# Antibody substitutions at the surface of a halobacterial oxidoreductase

The target, a Zn-dependent oxidoreductase from Halobacteria: MTESDSTPSIECTLSADERTERAEHIRSALGDRYEGVTERENGYTLRFDGSDETLAALATFVANERQCCSFAEYAIDVSPPYEETWLTITGPDGTKSVFEGLSDRLDETEGTD

The starting antibody Fv: VH: QVQLQESGPGLVKPSETLSLTCTVSGFPVEDRAMHWVRQAPGKGLEWLGVIRYRGRTNYNTPFTSRLTISVDTSKNQFSLKLSSVTAADTAVYYCARQRGRGLDHWGQGTLVTVSS VL: EIVLTQSPDFQSVTPKEKVTITCRASQSVGKSLHWYQQKPDQSPKLLIKHATELQSGIPSRFSGSGSGTDFTLTINSLEAEDAATYYCQQSRSLPTTFGQGTKLEIK

Structure prediction before any mutation:
């Protein structure tokens, strides 16, 4: 098997200030709705409550995130009885490193670190 | 069905280590943040600490030097160790599951008495 | 650390009356405040999550309100089985903290 010479670049285009603003927005919108994370081979599944508000906030997050991290595949899973909504982020080798701290930021509260 | 069950010795001597285990059923223990909370007789609830993804922990300030919370995913359990106990550590100890930042399931609690 | 102060500490109430319990935070917790009921010799039970969200299986006579620093648990038409100690808990900042408790007794 040959290595692909077309492997996508694994770069998020956000500056440090933009990452800080994004993290505060996601924590504000989704932190109280966040339930946990399951690690995948090439990514993560983040789990949230099943409210309509959460689903809308996740859609907004994905719309924004795919602009700067266009190498990743995003899936929002909604299934009866709608107790949780799941966001799965996957991609090429290196994708996990880009998103590694996301669960910590969602779980973050004031006074930690 | 979600169930949490605390287990361990009910009597511990001063200066020794209190060791408790919470056996979890109905979900994989590594999927949720899991807490220990205690309640001294006739007193209110006191948070001890939490363990979450990749074994990350936070402990309440008075306990940072004495408390260890750990997880055993193969047994679906998480545990508490509290070293150098005194009579002030006599309490009912609860394990609890976090859901949406609230604690939605609690074990029945186990009384630990620290006495000579 | 965020201190939660409940009022009253104790209240003796007649069945069918409306009961109001307050929880005040020393600094804003947004809506990250939860209410628990603890009956004698039992573990706490989550009643209300996120200030206002009634949990499944909890009777509709329970409701929560508030945000920021001032929160209220209301029991509309108290039942005898509601005799218990009630706790608020904030989850905005670590360490997460509990109020000192409000004990309700039935006359």
């Amino acid at each position: 098997m040959t290595e692909s010479d077309s492997t996508p670049s694994i770069e998020c285009t956000l500056s440090a200030d933009e990452r800080t603003e994004r993290a505060e927005h996601i924590r504000s919108a989704l932190g109280d709705r966040y339930e946990g994370v399951t690690e995948r081979e090439n990514g993560y599944t983040l789990r949230f409550d099943g409210s309509d508000e959460t689903l809308a906030a996740l859609a907004t997050f994905v719309a924004n995130e795919r602009q700067c991290c266009s190498f990743a595949e995003y899936a929002i899973d909604v299934s009866p009885p709608y107790e949780e909504t799941w966001l799965t982020i996957t991609g090429p080798d290196g994708t996990k490193s880009v998103f590694e701290g996301l669960s910590d930021r969602l779980d973050e509260t004031e006074g930690t670190d | 069905q979600v169930q949490l069950q605390e287990s361990g010795p009910g009597l511990v001597k001063p200066s020794e280590t209190l060791s408790l285990t919470c056996t979890v059923s109905g979900f994989p223990v590594e999927d949720r943040a899991m807490h220990w909370v205690r309640q001294a007789p006739g007193k209110g609830l006191e948070w001890l600490g939490v363990i979450r993804y990749r074994g990350r922990t936070n402990y309440n300030t008075p306990f940072t030097s004495r408390l260890t919370i750990s997880v055993d995913t193969s047994k679906n359990q998480f545990s508490l160790k509290l070293s150098s106990v005194t009579a002030a550590d006599t309490a009912v100890y609860y394990c609890a599951r976090q859901r949406g930042r609230g604690l939605d399931h609690w074990g029945q609690g186990t009384l630990v008495t620290v006495s000579s | 650390e965020i201190v939660l102060t409940q009022s009253p500490d104790f209240q003796s109430v007649t069945p069918k009356e409306k009961v109001t319990i307050t929880c005040r935070a020393s600094q804003s917790v947004g809506k990250s405040l939860h209410w628990y009921q603890q009956k004698p010799d039992q573990s706490p039970k989550l009643l209300i999550k996120h200030a206002t969200e009634l949990q499944s299986g909890i009777p509709s006579r329970f409701s929560g309100s508030g945000s920021g620093t001032d929160f209220t648990l209301t029991i509309n038409s108290l039942e005898a089985e509601d005799a218990a100690t009630y706790y608020c808990q904030q989850s905005r900042s670590l360490p997460t903290t509990f109020g000192q408790g409000t004990k309700l007794e039935i006359k």

The site is rich in acidic side chains. It spans target G31 to E39, neighboring residues including R47 and E84, and a helix carrying D104 and D107 that leads into the C-terminal tail.

HC and LC mark the antibody's heavy and light chains, and residues with neither label belong to the target. Numbering is sequential along each chain. All structures and binding outcomes here come from a predictive model, not from measurement.

## The heavy-chain loops and the edge of CDR-L3

Problem: HC R32 forms a salt bridge with E84 but lies near the like-charged R47. HC Y53 rests against V37 and hydrogen-bonds to E39. How does HC R32Y + HC Y53H compare with the start?

Solution: It is predicted to weaken binding. HC Y32 hydrogen-bonds to R47 and HC H53 still meets V37, but their links to E84 and E39 disappear, as does the HC R54 bridge to E39. These losses probably outweigh the relief of repulsion.

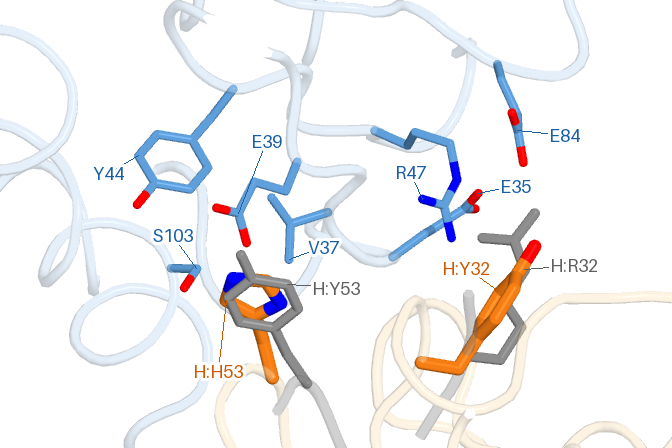
HC R32Y + HC Y53H near V37, E39, R47 and E84, with old side chains gray, new ones orange and target residues blue. Throughout, dashed lines are the polar contacts of just the one model drawn; the discussion ignores those that don't recur across predictions.

Problem: LC R92 holds E110 by a salt bridge and a backbone hydrogen bond, while HC Y53 contacts V37 and E39. What does HC Y53H + LC R92Y do?

Solution: The variant is a poorer predicted binder. HC H53 lacks the E39 bond, and LC Y92 only grazes the tail. Either loss could be responsible.

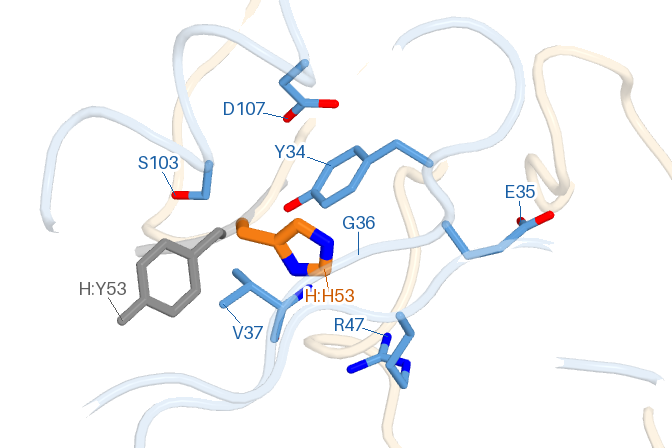
HC Y53H beside target Y34 to V37.

Problem: HC R52 lies against D107 in a salt bridge, and HC Q98 just brushes the same aspartate. What follows from HC R52N + HC Q98R?

Solution: By the model, binding becomes less likely. HC R98 reaches E108 and the Y34 backbone, while HC N52 hydrogen-bonds to D107. The antibody shifts and HC Y53 and HC R54 release E39, so relocating the charge seems to cost more than it gains.

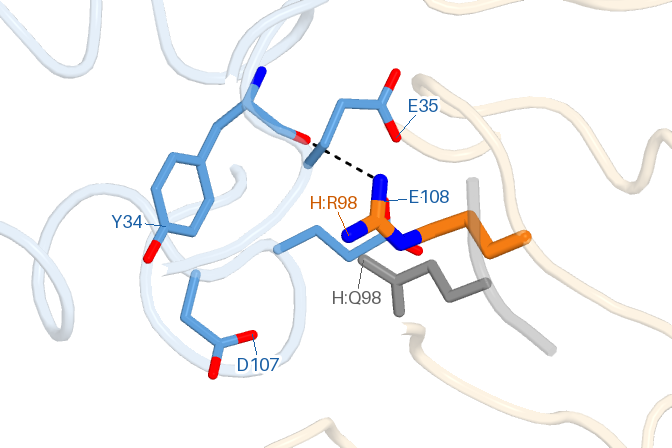
HC Q98R among Y34, E35, D107 and E108.

Problem: HC R99 leans on E35 and pairs with E84. How does HC R99K fare?

Solution: It is predicted to be tolerated, without gain, so the start remains the running best. Lysine keeps the E35 contact and drops the E84 bridge, suggesting that this bridge contributes little.

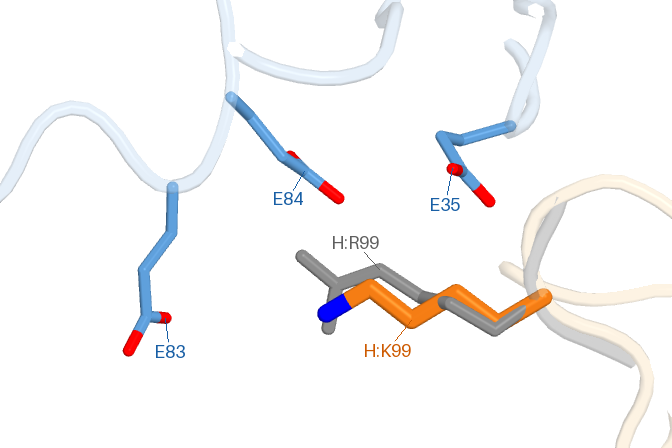
HC R99K with E35, E83 and E84.

Problem: HC Q98 hardly contacts D107, whereas LC R92 engages both the backbone and the charge of E110. What is the effect of HC Q98Y + LC R92N?

Solution: The pair is predicted to be severely damaging. The model cannot place the antibody reliably, so there are no contacts to explain the result.

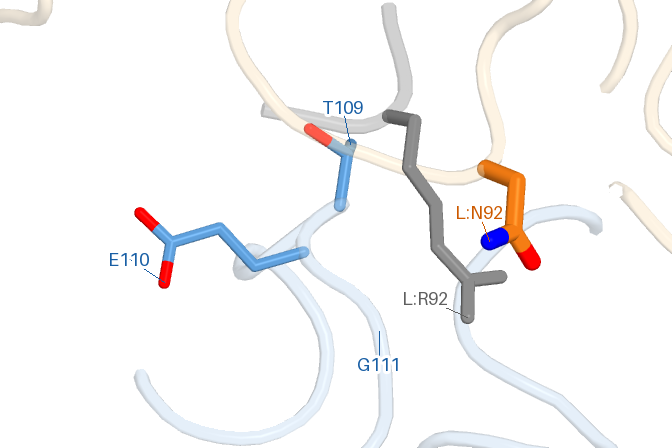
LC R92N near T109, E110 and G111.

## The CDR3 loops and the target's tail

Problem: LC R92 pairs with E110, and LC L94 makes backbone hydrogen bonds with T109 and E110. What happens with LC R92Y + LC L94R?

Solution: This variant is predicted to strengthen binding and becomes the running best. LC R94 forms salt bridges with D107 and D113, while LC Y92 lies along E110 and G111, bonding backbone to backbone. A cation between the helix and the acidic tail plausibly steadies the tail against the tyrosine, which scarcely engaged it in the earlier pairing. Neither substitution is tested alone.

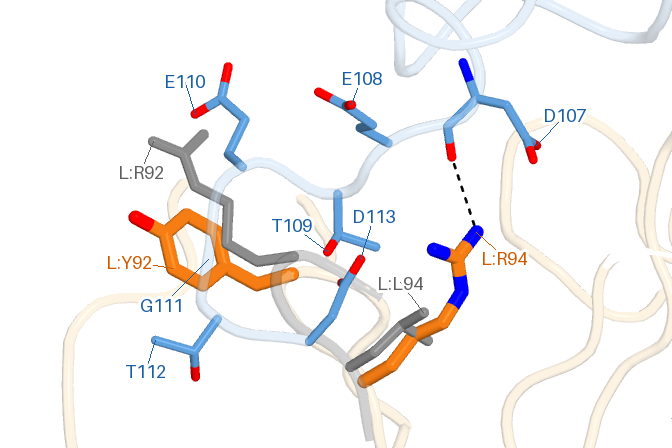
LC R92Y + LC L94R along target D107 to D113.

Problem: In this new background, HC R99 contacts E35, E84 and the E83 backbone. Does HC R99K make a difference?

Solution: Predicted binding is about the same, and arginine stays. Lysine only skims these residues, so the contacts appear dispensable.

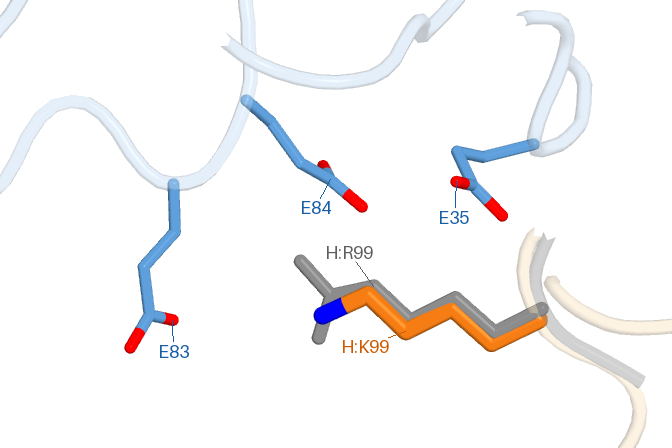
HC R99K beside E35, E83 and E84.

Problem: HC R32 now bridges E35 and E84, and LC Y92 lies on E110 and G111. What does HC R32G + LC Y92T do?

Solution: It is predicted to impair binding greatly, and no dependable bound structure emerges. Removing a charge and an aromatic surface together may loosen both sides of the interface.

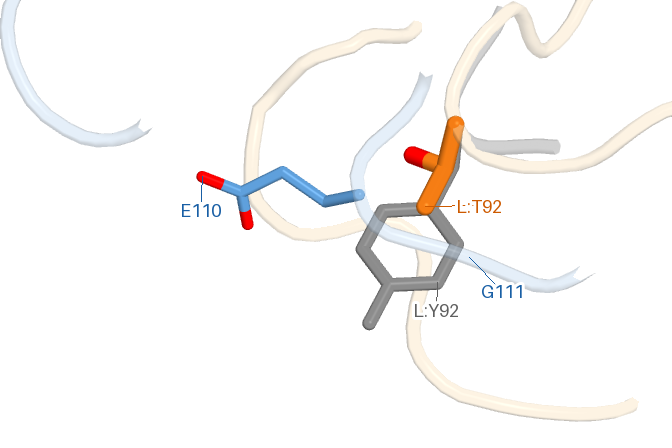
LC Y92T, overlaid on the earlier design's pose, with E110 and G111.

Problem: The HC G100 backbone bonds to E35. HC R101 pairs with D32 and hydrogen-bonds to the backbones of G31, L106, D107 and E108. How does HC G100S + HC R101N fare?

Solution: The model makes it less likely to bind. HC S100 adds a bond to E35, but HC N101 bonds only to D32, and the light chain loses hold of G111. Asparagine is probably too short to replace arginine's network.

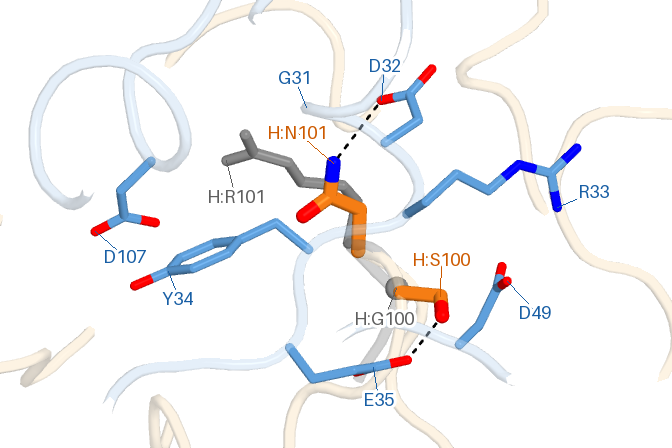
HC G100S + HC R101N near G31, D32, E35 and D107.

Problem: HC R99 touches E35, E83 and E84, while LC Y92 covers E110 and G111. What comes of HC R99L + LC Y92F?

Solution: Weaker binding is predicted. HC L99 retains only E35, and LC F92 only E110. Since lysine is tolerated at HC position 99, the cost may lie in losing positive charge there, in losing the G111 contact, or both.

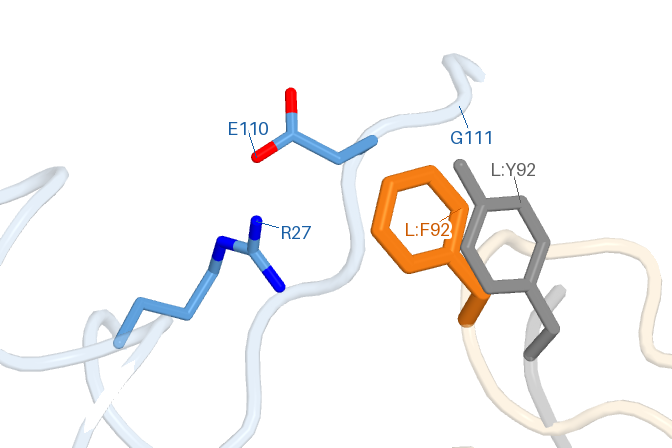
LC Y92F with R27, E110 and G111.

## CDR-H2 between strand and helix

Problem: HC Y53 meets V37 and E39, and HC N58 sits at the fringe of D113. What does HC Y53H + HC N58T change?

Solution: The result is a poorer predicted binder. HC T58 makes no lasting contact, and HC H53 again misses E39. Every variant with this histidine loses that bond and falls behind, which implicates it, although each carries another substitution.

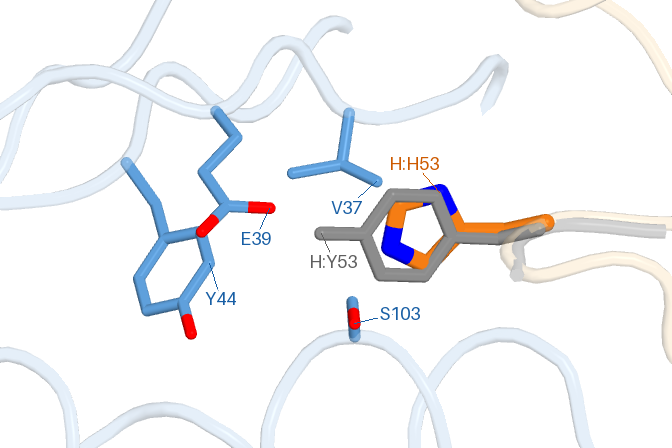
HC Y53H near V37, E39, Y44 and S103.

Problem: HC R56 forms a salt bridge with D104 on the helix. How does HC R56K compare?

Solution: It is predicted to improve binding and joins the running best. Lysine makes the same bridge, so the contacts do not explain the gain.

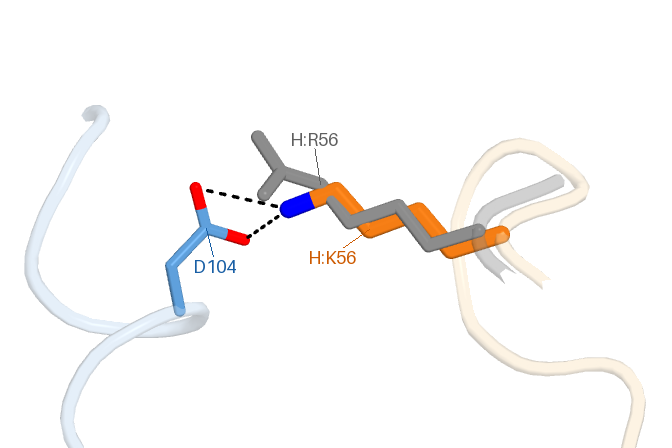
HC R56K opposite D104.

## CDR-H3 and its surroundings

Problem: HC Q98 has no persistent target contact in the running best. What is the effect of HC Q98N?

Solution: This substitution is predicted to weaken binding sharply. HC N98 grazes E35, HC R99 gains a bridge to E35, and LC Y92 loses its bond to G111. These shifts hardly explain so large a drop. Glutamine may support the loop's shape, which would also fit the setbacks in variants carrying arginine or tyrosine here.

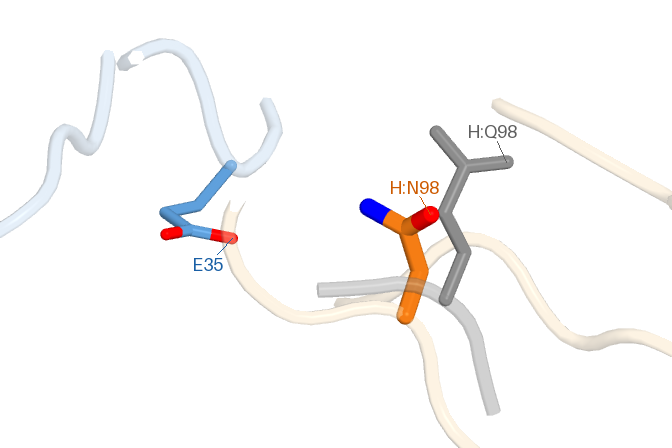
HC Q98N near E35.

Problem: HC R101 links D32 with the backbones of G31 and L106 to E108. What happens with HC R101K?

Solution: The substitution is predicted to be damaging. Lysine keeps only the bond to the D107 backbone. Charge alone seems insufficient: arginine's flat guanidinium group can donate hydrogen bonds across a wider span.

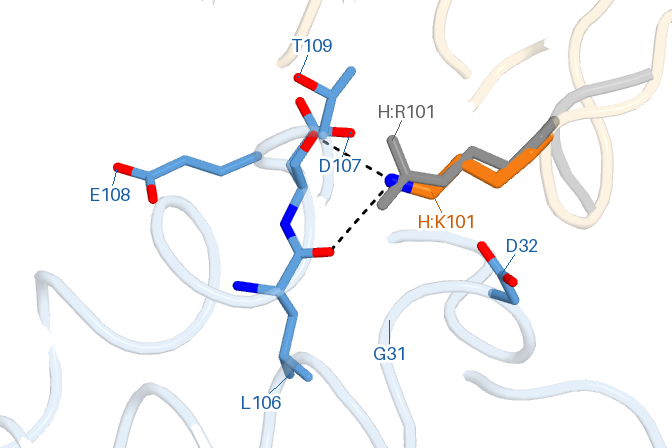
HC R101K among G31, D32 and L106 to T109.

Problem: HC R99 now bonds only to the E83 backbone. How does HC R99K fare in this setting?

Solution: Predicted binding is essentially unchanged, and the running best keeps arginine. Lysine lightly touches E35 and E84, again suggesting that either cation serves near these acids.

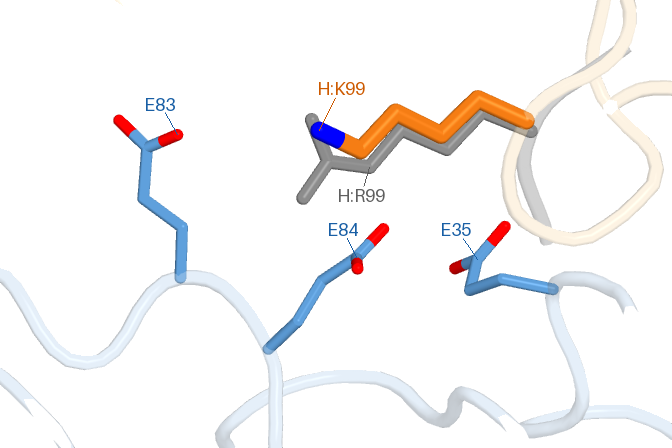
HC R99K alongside E35, E83 and E84.

Problem: HC R101 spans D32 and the helix end around D107, while LC R94 bridges D107 and D113 and contacts T109 and T112. What does HC R101N + LC R94K do?

Solution: By the model, the variant is far less likely to bind, and its placement is uncertain. Both arginines converge on D107, so replacing them may dismantle a central anchor. The share due to LC R94K is unknown.

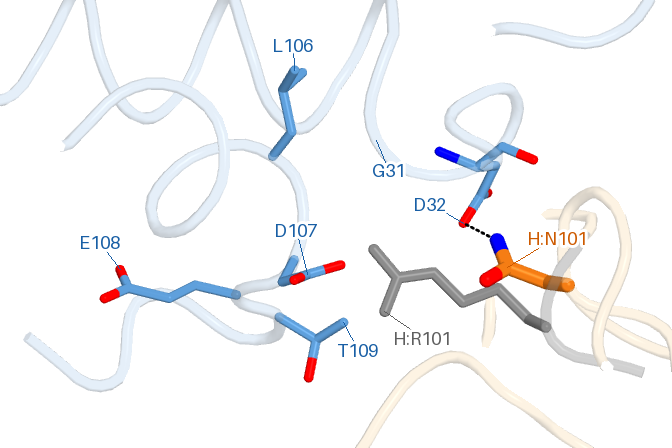
HC R101N with G31, D32, L106, D107 and E108.

## CDR-H1 and CDR-H2 along the target strand

Problem: HC Y53 sits on V37 and bonds to E39, and HC K56 pairs with D104. What follows from HC Y53F + HC K56G?

Solution: This is a much poorer predicted binder. HC F53 lies against Y34 through V37 and D107 but has no hydroxyl for E39, and HC G56 cannot reach D104. Broader packing apparently fails to replace the polar contacts.

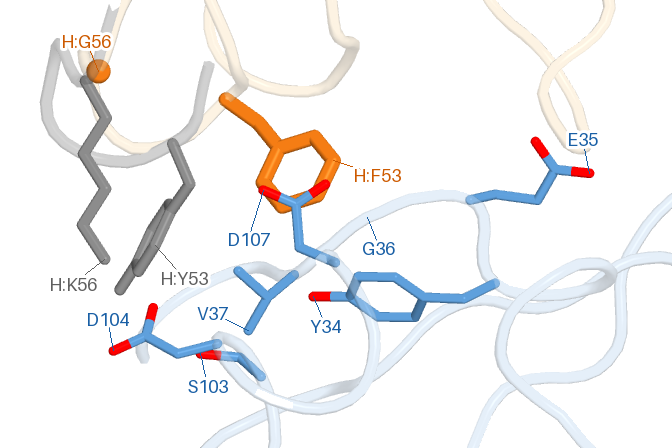
HC Y53F + HC K56G near Y34 to V37, D104 and D107.

Problem: Neither HC A33 nor LC T96, in CDR-L3, touches the target consistently. How does HC A33I + LC T96F fare?

Solution: The pair is predicted to be advantageous and is carried forward. HC I33 settles against Y34, while LC F96 just reaches T109. HC D31 trades R47 for V37 and T38, and HC G100 releases E35. Hydrophobic contact with the Y34 ring is a plausible reason for the gain, though the two substitutions cannot be separated.

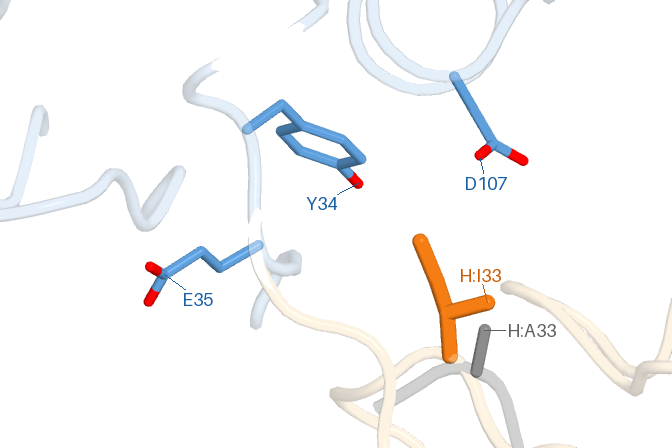
HC A33I beside Y34, E35 and D107.

## The whole interface

The overall best carries HC A33I + HC R56K + LC R92Y + LC L94R + LC T96F. It is a far better predicted binder than the start, with a confidently modelled interface.

Its sequence: VH: QVQLQESGPGLVKPSETLSLTCTVSGFPVEDRIMHWVRQAPGKGLEWLGVIRYRGKTNYNTPFTSRLTISVDTSKNQFSLKLSSVTAADTAVYYCARQRGRGLDHWGQGTLVTVSS VL: EIVLTQSPDFQSVTPKEKVTITCRASQSVGKSLHWYQQKPDQSPKLLIKHATELQSGIPSRFSGSGSGTDFTLTINSLEAEDAATYYCQQSYSRPFTFGQGTKLEIK

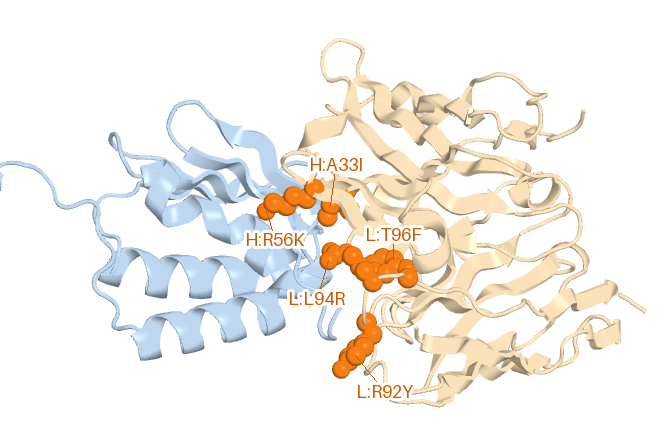
The whole complex, with the target pale blue, the antibody pale orange and side chains that differ from the start as orange spheres.

The predictions favor well-placed positive charges against this acidic site. The clearest case is HC R101, which gathers D32 and nearby backbone groups in a way lysine does not. HC R52 and LC R94 meet D107, with LC R94 also reaching D113, and HC R32 pairs with E35 and E84. The preferred cation varies: lysine does better at HC position 56, facing D104, and either serves at HC position 99.

Around these charges, the favored design has tyrosine at HC position 53 for V37 and E39, tyrosine at LC position 92 along the tail, and larger hydrophobic residues at HC position 33 and LC position 96. These preferences all rest on paired substitutions.

The model argues against trading salt bridges for small neutral side chains, giving up the E39 hydrogen bond, or replacing HC Q98, which appears to matter despite making almost no contact with the target.